# CutA1 nanobody: notes on the Trp69 face

The most distinctive residue of this site is a tryptophan, set on a strand beside a tyrosine and exposed enough for a binder to lie against it. The target is the CutA1 divalent ion tolerance protein from Digenea, and the binder is a nanobody. All structures here are computer models, and every effect on binding is an estimate drawn from them; none of it has been tested in the laboratory.

Target sequence: MDSTSILFVLCILGLYHNLFKGSVSSMHSIAYVTCPNETVANKIASLLVTSKLAACVNIIPSIQSIYTWNGKVEKDSELLLLIKTQTSLMERVIETVKSNHPYECPEVIATEIKSGYPGYLQWITDSTSN

Starting nanobody sequence: QVQLQESGGGLVQAGGSLRLSCAASGRLSDFKILGWYRQAPGKERELVATIVSTGTTYYADSVRGRFTIARDNAKNTVYLQMNSLNPEDTAVYYCNAVKAGPNPHDAEFYWGQGTQVTVSS

In silico complex, binder last:
């Protein structure tokens, strides 16, 4: 393959890569956090909101967490936090949750908001901006 | 076994101040979260303040700006400085310590016996 052919192939691959890159990263994300009780859930939610690390935290009561530990199925009653914030703040959200959570390995996972009402998405930005 | 003992409670007039202390039998540095709770007669126990190992604090809205939590690892003691007290602060105050359990998705909670704080009008 000569230099002209190699350059052409690299240009095509570059264009192809850009066309098939995933969608643009969302500016807004939801994080999911499980909490062992209402006190922990309210504390973490309040910390995130008052620190402007989250626009809103929904607290979903009465979830059941099922997993294996030491070869046995564990069933825990917990709460679930839905944390709405800017994607750029997620590392700080994760660290804040980790530091203030009683578990050694707390569940703190997130996903990007692919679409939403623009007015609400802007409100997330406004609520988490100095 | 970790044992926590509160002290410094008592009777104080509204507007006054108290400092609560909680001495631990183990090392405070072994706990991820230290805190104070309170329980007024006929009410549920509520969280007042926490301090995590990195020094970040949390305060309930009812006490923010009036109460300060601090830890002294060298003295194995956690403190609650309570200023501008009002009758609504009357309660038994409990020291709490949180340690990770053997299961990384679980935790151990340790409690003191409590100290009475009474704020007269």
């Amino acid at each position: 393959m000569d230099s002209t052919s190699i350059l052409f192939v690299l240009c095509i691959l570059g264009l192809y890569h850009n066309l098939f890159k995933g969608s643009v990263s969302s500016m807004h994300s939801i994080a999911y956090v499980t909490c062992p009780n209402e006190t922990v859930a309210n504390k973490i939610a309040s910390l995130l909101v008052t620190s402007k690390l989250a626009a809103c935290v929904n607290i979903i009561p009465s979830i059941q967490s099922i997993y294996t530990w030491n070869g046995k199925v564990e069933k825990d009653s917990e709460l679930l936090l839905l944390i709405k914030t800017q994607t750029s703040l997620m590392e700080r959200v994760i660290e804040t949750v980790k530091s203030n959570h009683p578990y050694e390995c707390p569940e703190v996972i997130a996903t990007e908001i692919k679409s939403g009402y623009p007015g609400y998405l802007q409100w997330i930005t406004d609520s988490t901006s100095n | 076994q970790v044992q926590l003992q509160e002290s410094g409670g008592g009777l104080v007039q509204a507007g006054g101040s108290l400092r609560l202390s909680c001495a631990a039998s183990g090392r405070l540095s072994d706990f991820k979260i230290l805190g104070w709770y309170r329980q007024a007669p006929g009410k549920e126990r509520e969280l007042v303040a926490t301090i995590v190992s990195t020094g970040t604090t949390y305060y309930a809205d009812s006490v923010r700006g009036r109460f300060t939590i601090a830890r002294d690892n060298a003295k194995n003691t956690v403190y609650l400085q309570m200023n501008s007290l009002n009758p609504e602060d009357t309660a038994v105050y409990y020291c709490n310590a949180v340690k990770a359990g053997p299961n990384p998705h679980d935790a151990e909670f340790y409690w003191g016996q409590g100290t009475q704080v009474t704020v007269s009008s």

Residues are numbered sequentially along each chain, so nanobody numbers do not follow an antibody scheme.

## The starting interface

The tryptophan is the target's Trp69, and its neighbor is Tyr67. In the starting model, Asn103 of the nanobody's CDR3 packed against Trp69 and hydrogen-bonded to Tyr67. Nearby, Pro104 and His105 in CDR3 met the target around Glu104 and Cys105. Further along CDR3, Val98, Ala107 and Phe109 rested on the target's Pro102.

The other loops covered a helical side of the site. In CDR1, the Lys32 side chain hydrogen-bonded to the target backbone at Lys98, His101 and Tyr103, while Ile33 packed on Asn100 and His101. In CDR2, Thr50 and Tyr58 lay near the target's Lys43. Each round below changed one nanobody residue and was compared with the parent, the best design so far.

## The Lys43 helix and the tip of CDR3

Round 1 was the mutation Tyr58 to Pro, at the edge of CDR2. It was predicted to be tolerated, with no real change, and the parent stayed as it was. Tyr58 had packed on the target's Lys43 and Leu47; Pro58 kept only Leu47. Small packing contacts appeared elsewhere, from Ala107 to Tyr103 and from Phe109 to Pro36, while the framework residue Leu47 of the nanobody lost Thr39. These exchanges may roughly have balanced the smaller side chain.

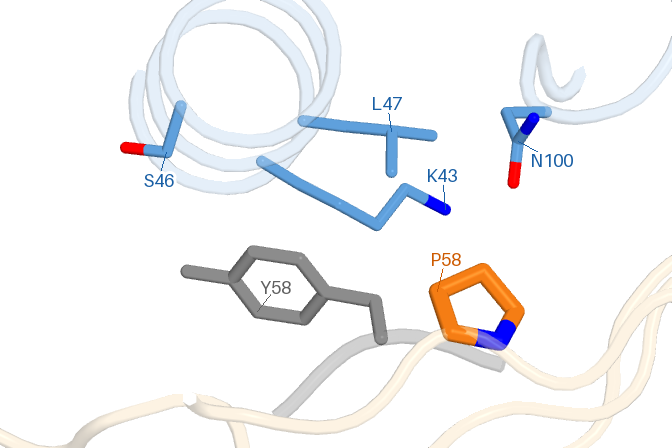
Close-up of Tyr58 to Pro, with the old side chain gray, the new one orange, and the target's Lys43, Ser46, Leu47 and Asn100 blue. Throughout, dashed lines are the polar contacts of just the one model drawn; a bond that most other predictions lack is treated as absent in the text.

Round 2 brought the mutation Asp106 to Asn, in CDR3. The modelled interface deteriorated badly, and the parent was kept. Asp106 had made only slight contact with the target's Pro102 and Tyr103, and the variant could not be placed on the target with confidence. Asparagine is close in size but lacks the negative charge, so the charge may matter; the contacts themselves do not explain so large a loss.

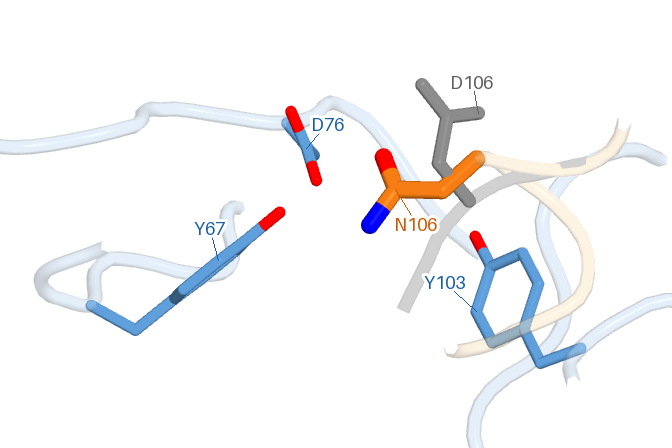
Close-up of Asp106 to Asn, laid onto the earlier design's pose, with the target's Tyr67, Asp76 and Tyr103.

Round 3 tested Thr50 to Phe, in CDR2. This was predicted to be severely damaging, and the parent did not change. Thr50 had packed on the target's Lys43, a contact that suits a small side chain. With Phe50 the model gave no reliable placement, so no new contacts can be described. The likeliest reason is bulk: phenylalanine is much larger than threonine.

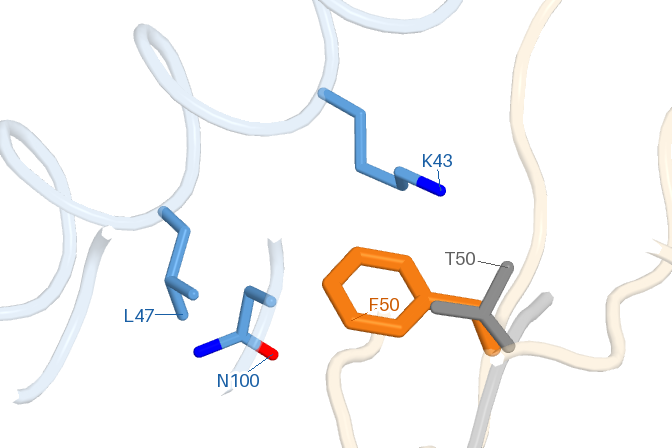
Close-up of Thr50 to Phe, with the target's Lys43, Leu47 and Asn100.

Round 4 returned to the same position with Thr50 to Trp. Again the mutation was expected to hurt binding severely, and the parent was retained. The contact at stake was the same one with Lys43, and the tryptophan variant also lacked a trustworthy pose. Two large aromatic side chains failing alike in the predictions is consistent with limited room here.

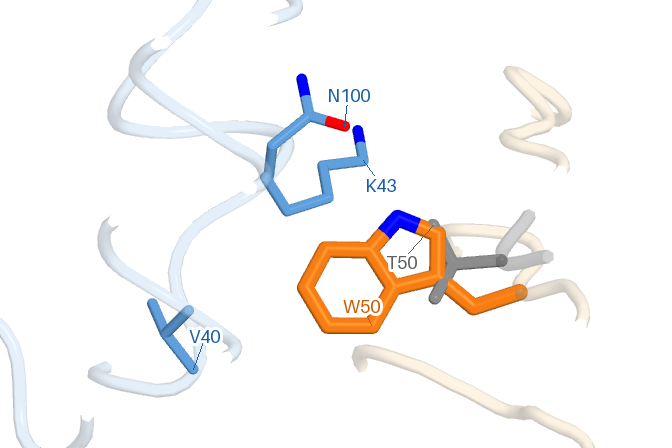
Close-up of Thr50 to Trp, with the target's Val40, Lys43 and Asn100.

Round 5 was Pro104 to Arg, in CDR3. It was predicted to be tolerated, about level with the parent, which was not replaced. Pro104 had packed on the target's Trp69 and Glu104, and its backbone had hydrogen-bonded to the backbone of Glu104 and Cys105. Arg104 still packed on Trp69 and now on Cys105, but those backbone bonds were gone. So were the Asn103 bond to Tyr67 and the His105 bond to the backbone of Cys105. The retained packing on Trp69 may have helped offset the losses, though the contacts alone would have suggested a poorer result.

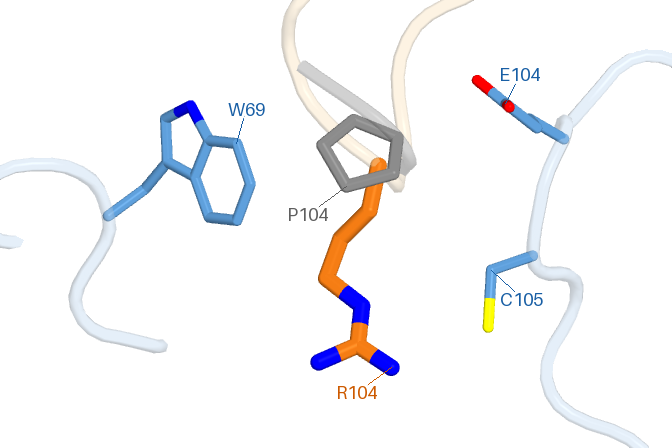
Close-up of Pro104 to Arg, with the target's Trp69, Glu104 and Cys105.

## From Asn100 to the acidic strands

In round 6, Thr56 was changed to Gln, in CDR2. The mutation was predicted to be advantageous, and the design carrying Gln56 became the new parent. Thr56 had no lasting contact with the target, whereas Gln56 hydrogen-bonded to the target's Asn100. The longer, polar side chain probably helped by reaching a polar partner that threonine had left alone.

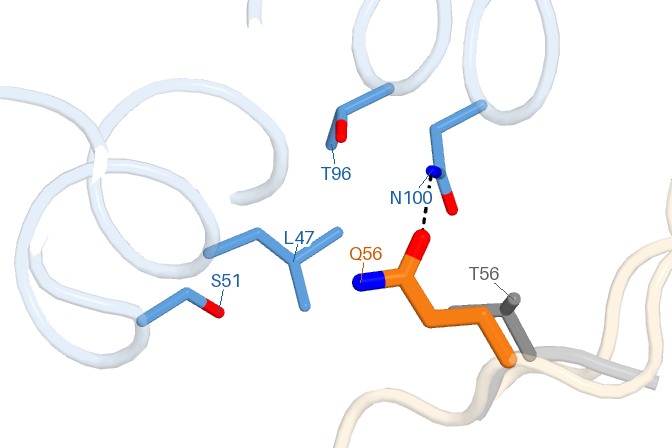
Close-up of Thr56 to Gln, with the target's Leu47, Ser51, Thr96 and Asn100.

Round 7 took Val98 to Pro, in CDR3. A large deterioration was predicted, and the Gln56 parent was kept. Both valine and proline packed on the target's Pro102, so the local contact survived. The losses lay elsewhere: Lys32 no longer packed on His101, Tyr37 on Thr39, or Val52 on Ser99. Proline's rigid backbone may have disturbed the way the loops sat together.

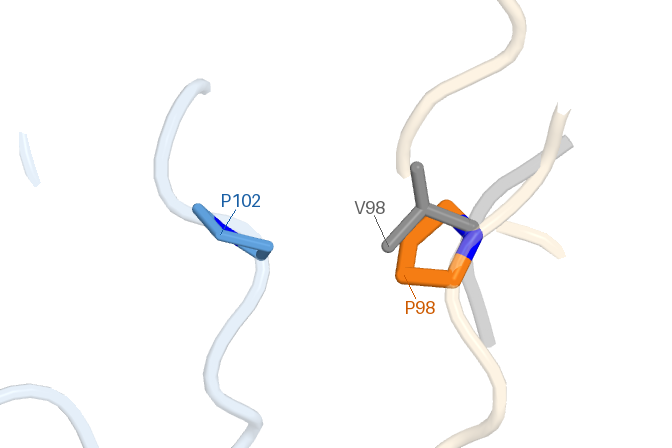
Close-up of Val98 to Pro, with the target's Pro102.

Round 8 was Asn103 to Arg, at the CDR3 position facing Trp69. The modelled interface improved clearly, and Arg103 joined Gln56 in the new parent. Asn103 had packed on Trp69 and hydrogen-bonded to Tyr67. Arg103 kept the packing on Trp69, gave up the bond to Tyr67, and formed salt bridges with the target's Glu74 and Asp76.

The surroundings shifted too. His105 exchanged its bond to the Cys105 backbone for one to Glu78, Ile33 gained packing on Pro102, and Pro104 gained Tyr67 but lost its backbone bonds. The most plausible reason for the predicted gain is charge: a positive side chain now met two negative ones.

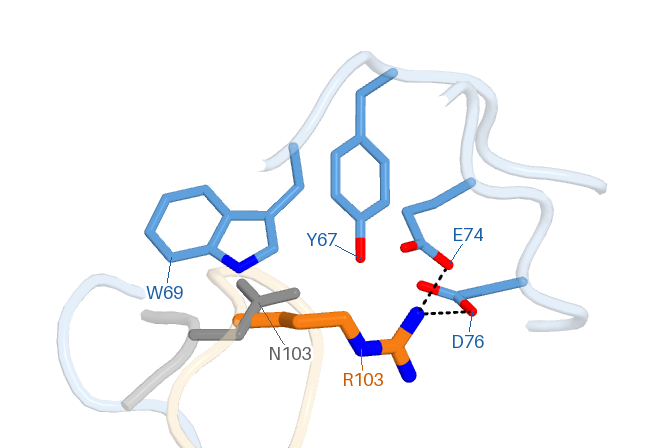
Close-up of Asn103 to Arg, with the target's Tyr67, Trp69, Glu74 and Asp76.

## CDR3 between Pro102 and Glu78

Round 9 was Phe109 to Val, late in CDR3. It was predicted to be tolerated, with essentially no change, and the parent stood. Phe109 had packed on the target's Pro102; Val109 held no lasting contact. Meanwhile Arg103 picked up a hydrogen bond to Tyr67, which may have compensated for the lost packing.

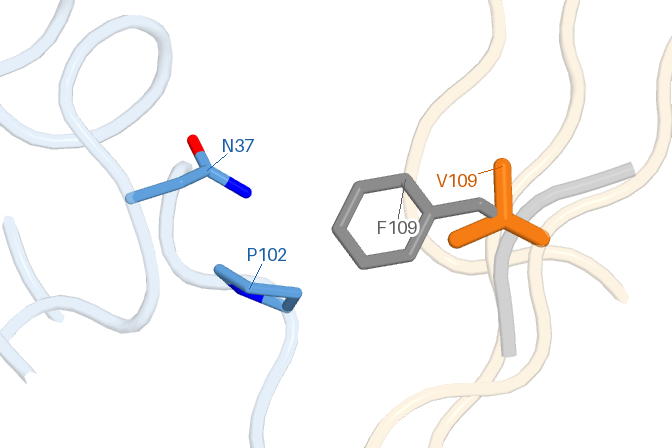
Close-up of Phe109 to Val, with the target's Asn37 and Pro102.

Round 10 replaced His105 with Lys, also in CDR3. The prediction was neutral, and the parent kept its histidine. His105 had packed on the target's Tyr67, Glu78 and Tyr103 and hydrogen-bonded to Glu78. Lys105 still packed on both tyrosines and made a salt bridge with Glu78. Pro104 also regained its backbone bond to Cys105. Against this, Arg103 lost its salt bridge with Asp76 and its packing on Glu74, and Ile33 lost Pro102. The new charge pairing was probably offset by these losses.

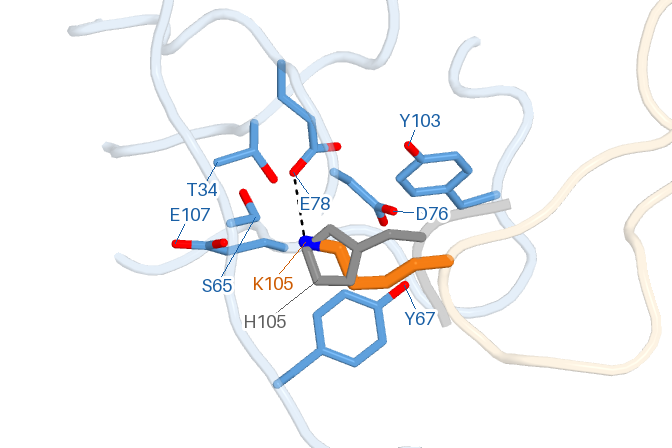
Close-up of His105 to Lys, with the target's Thr34, Ser65, Tyr67, Asp76, Glu78, Tyr103 and Glu107.

Round 11 was Lys99 to Phe, in CDR3. This mutation was expected to hurt, plainly though not drastically, and was not carried forward. Lys99 had only a faint contact with the target's Pro102, and Phe99 had no steady one. Other residues lost more: Ile33 its packing on Pro102, Pro104 its packing on Tyr67, and Arg103 its salt bridge with Asp76. The last of these is a likely part of the cost, but the contacts do not show why a change at position 99 would cause it.

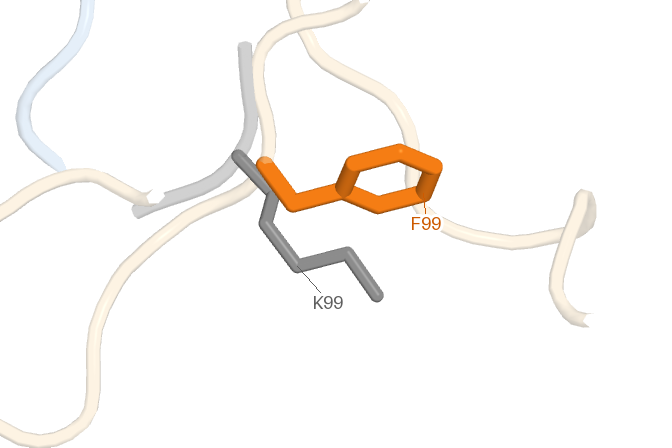
Close-up of Lys99 to Phe, where no target residue is close enough to be drawn.

## The loop edges and the His101 turn

Round 12 was Thr57 to Lys, in CDR2. It was predicted to be tolerated, leaving the parent in place. Threonine and lysine alike made only marginal contact with the target's Leu47. Arg103 gained a hydrogen bond to Tyr67, without a clear predicted benefit. A side chain so lightly engaged probably has little influence on the interface.

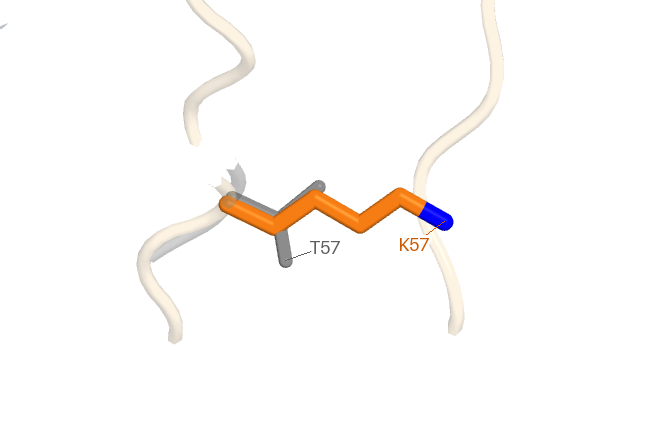
Close-up of Thr57 to Lys, where no target residue is close enough to be drawn.

Round 13 was Ala107 to Tyr, in CDR3. The modelled interface deteriorated sharply, and the parent was unchanged. Ala107 had packed its small side chain on the target's Pro102; with Tyr107, the complex no longer had a dependable model. The added bulk of tyrosine probably did not fit in this close contact.

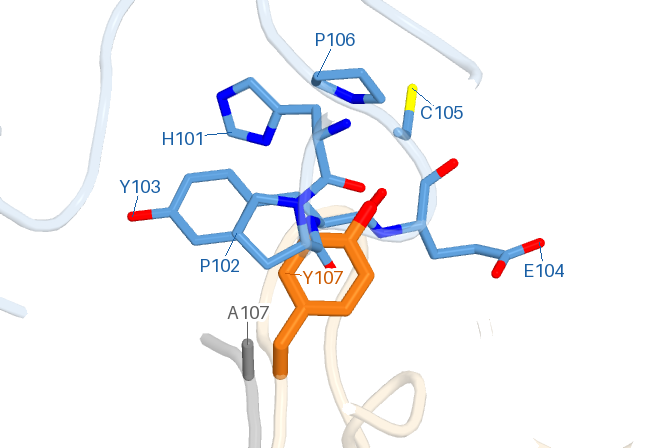
Close-up of Ala107 to Tyr, laid onto the earlier design's pose, with the target's His101, Pro102, Tyr103, Glu104, Cys105 and Pro106.

Round 14 was Lys32 to Tyr, in CDR1. It was predicted to be highly damaging, so Lys32 remained in the parent. Its side chain had hydrogen-bonded to the target backbone at Lys98, His101 and Tyr103 and packed on His101. The Tyr32 variant found no settled position on the target. Tyrosine lacks lysine's positively charged amine, which is probably why it could not replace this set of bonds.

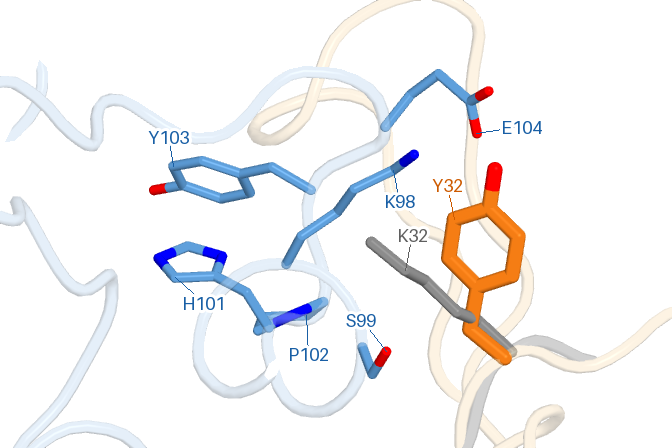
Close-up of Lys32 to Tyr, laid onto the earlier design's pose, with the target's Lys98, Ser99, His101, Pro102, Tyr103 and Glu104.

Round 15 went back to position 109 with Phe109 to Tyr. This was predicted to be advantageous, and Tyr109 entered the parent alongside Gln56 and Arg103. Phe109 had packed on the target's Pro102, while Tyr109 only grazed Pro36, Asn37, Val40 and Pro102. Arg103 also lost its packing on Glu74, though not its salt bridge there. The contacts therefore do not explain the improvement.

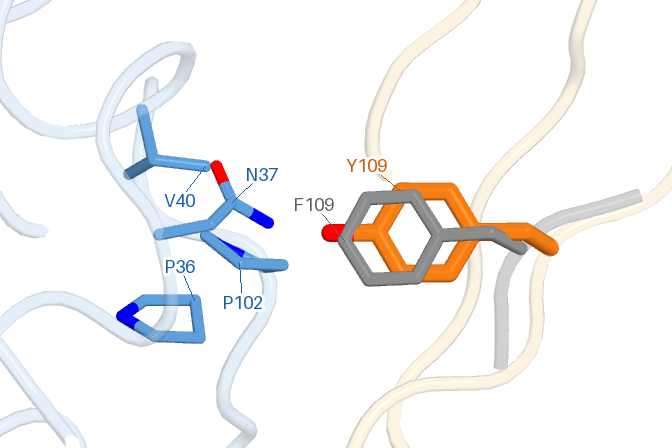
Close-up of Phe109 to Tyr, with the target's Pro36, Asn37, Val40 and Pro102.

Round 16 was Ile33 to Lys, in CDR1. The mutation was predicted to be strongly damaging, and the parent was kept. Ile33 had packed on the target's Asn100, His101 and Pro102, and Lys33 gave no confident placement. Putting a charged side chain where a greasy one had been packed is the likely problem.

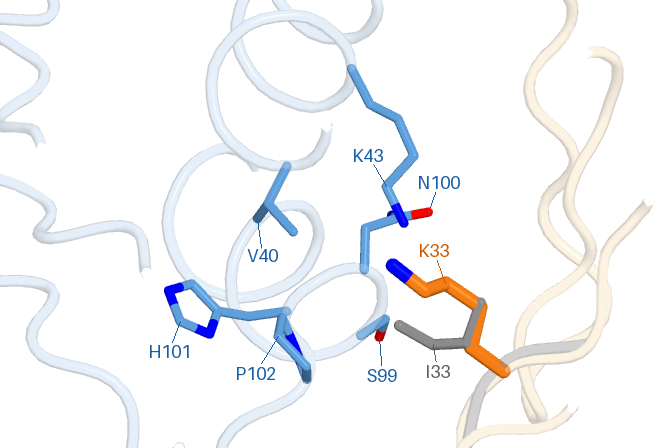
Close-up of Ile33 to Lys, laid onto the earlier design's pose, with the target's Val40, Lys43, Ser99, Asn100, His101 and Pro102.

## The best design

The best design was the parent left after round 16, with Gln56, Arg103 and Tyr109. It was predicted to be a large improvement over the starting nanobody, with a confidently modelled interface. Arg103 packed on Trp69, hydrogen-bonded to Tyr67 and formed salt bridges with Glu74 and Asp76.

Final nanobody sequence: QVQLQESGGGLVQAGGSLRLSCAASGRLSDFKILGWYRQAPGKERELVATIVSTGQTYYADSVRGRFTIARDNAKNTVYLQMNSLNPEDTAVYYCNAVKAGPRPHDAEYYWGQGTQVTVSS

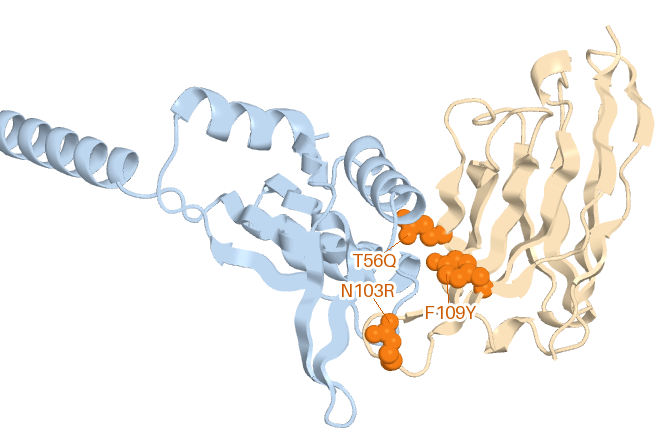
The whole final complex, with the target pale blue, the nanobody pale orange, and the side chains that differ from the start shown as orange spheres.

## What this target wants from a binder

Beside Trp69, the predictions favor a long, positively charged side chain that can pack on the tryptophan and also reach Glu74 and Asp76. Arginine at nanobody position 103 did this, and was preferred to asparagine. Near Glu78, both histidine and lysine at position 105 were acceptable; the extra charge brought no predicted gain.

Along the turn from Lys98 to Tyr103, the predictions favor keeping Lys32 for the target's backbone and a hydrophobic Ile33 for Asn100, His101 and Pro102. Tyrosine at 32 and lysine at 33 were both predicted to be very costly. A polar side chain able to reach Asn100, such as Gln56, was expected to help.

Space looks limited at two points. Position 50, by Lys43, is best kept small, since both phenylalanine and tryptophan fared badly; position 107, by Pro102, favored alanine over tyrosine. Val98 is better not replaced by proline, even though the contact with Pro102 survived the change.

Other preferences are harder to explain. Tyrosine was favored at 109, while phenylalanine and valine were about equal there. Asp106 and Lys99 were preferred to asparagine and phenylalanine, despite their slight contacts. Positions 57, 58 and 104 each tolerated the one substitution tried, so they look more permissive, though one substitution apiece is thin evidence.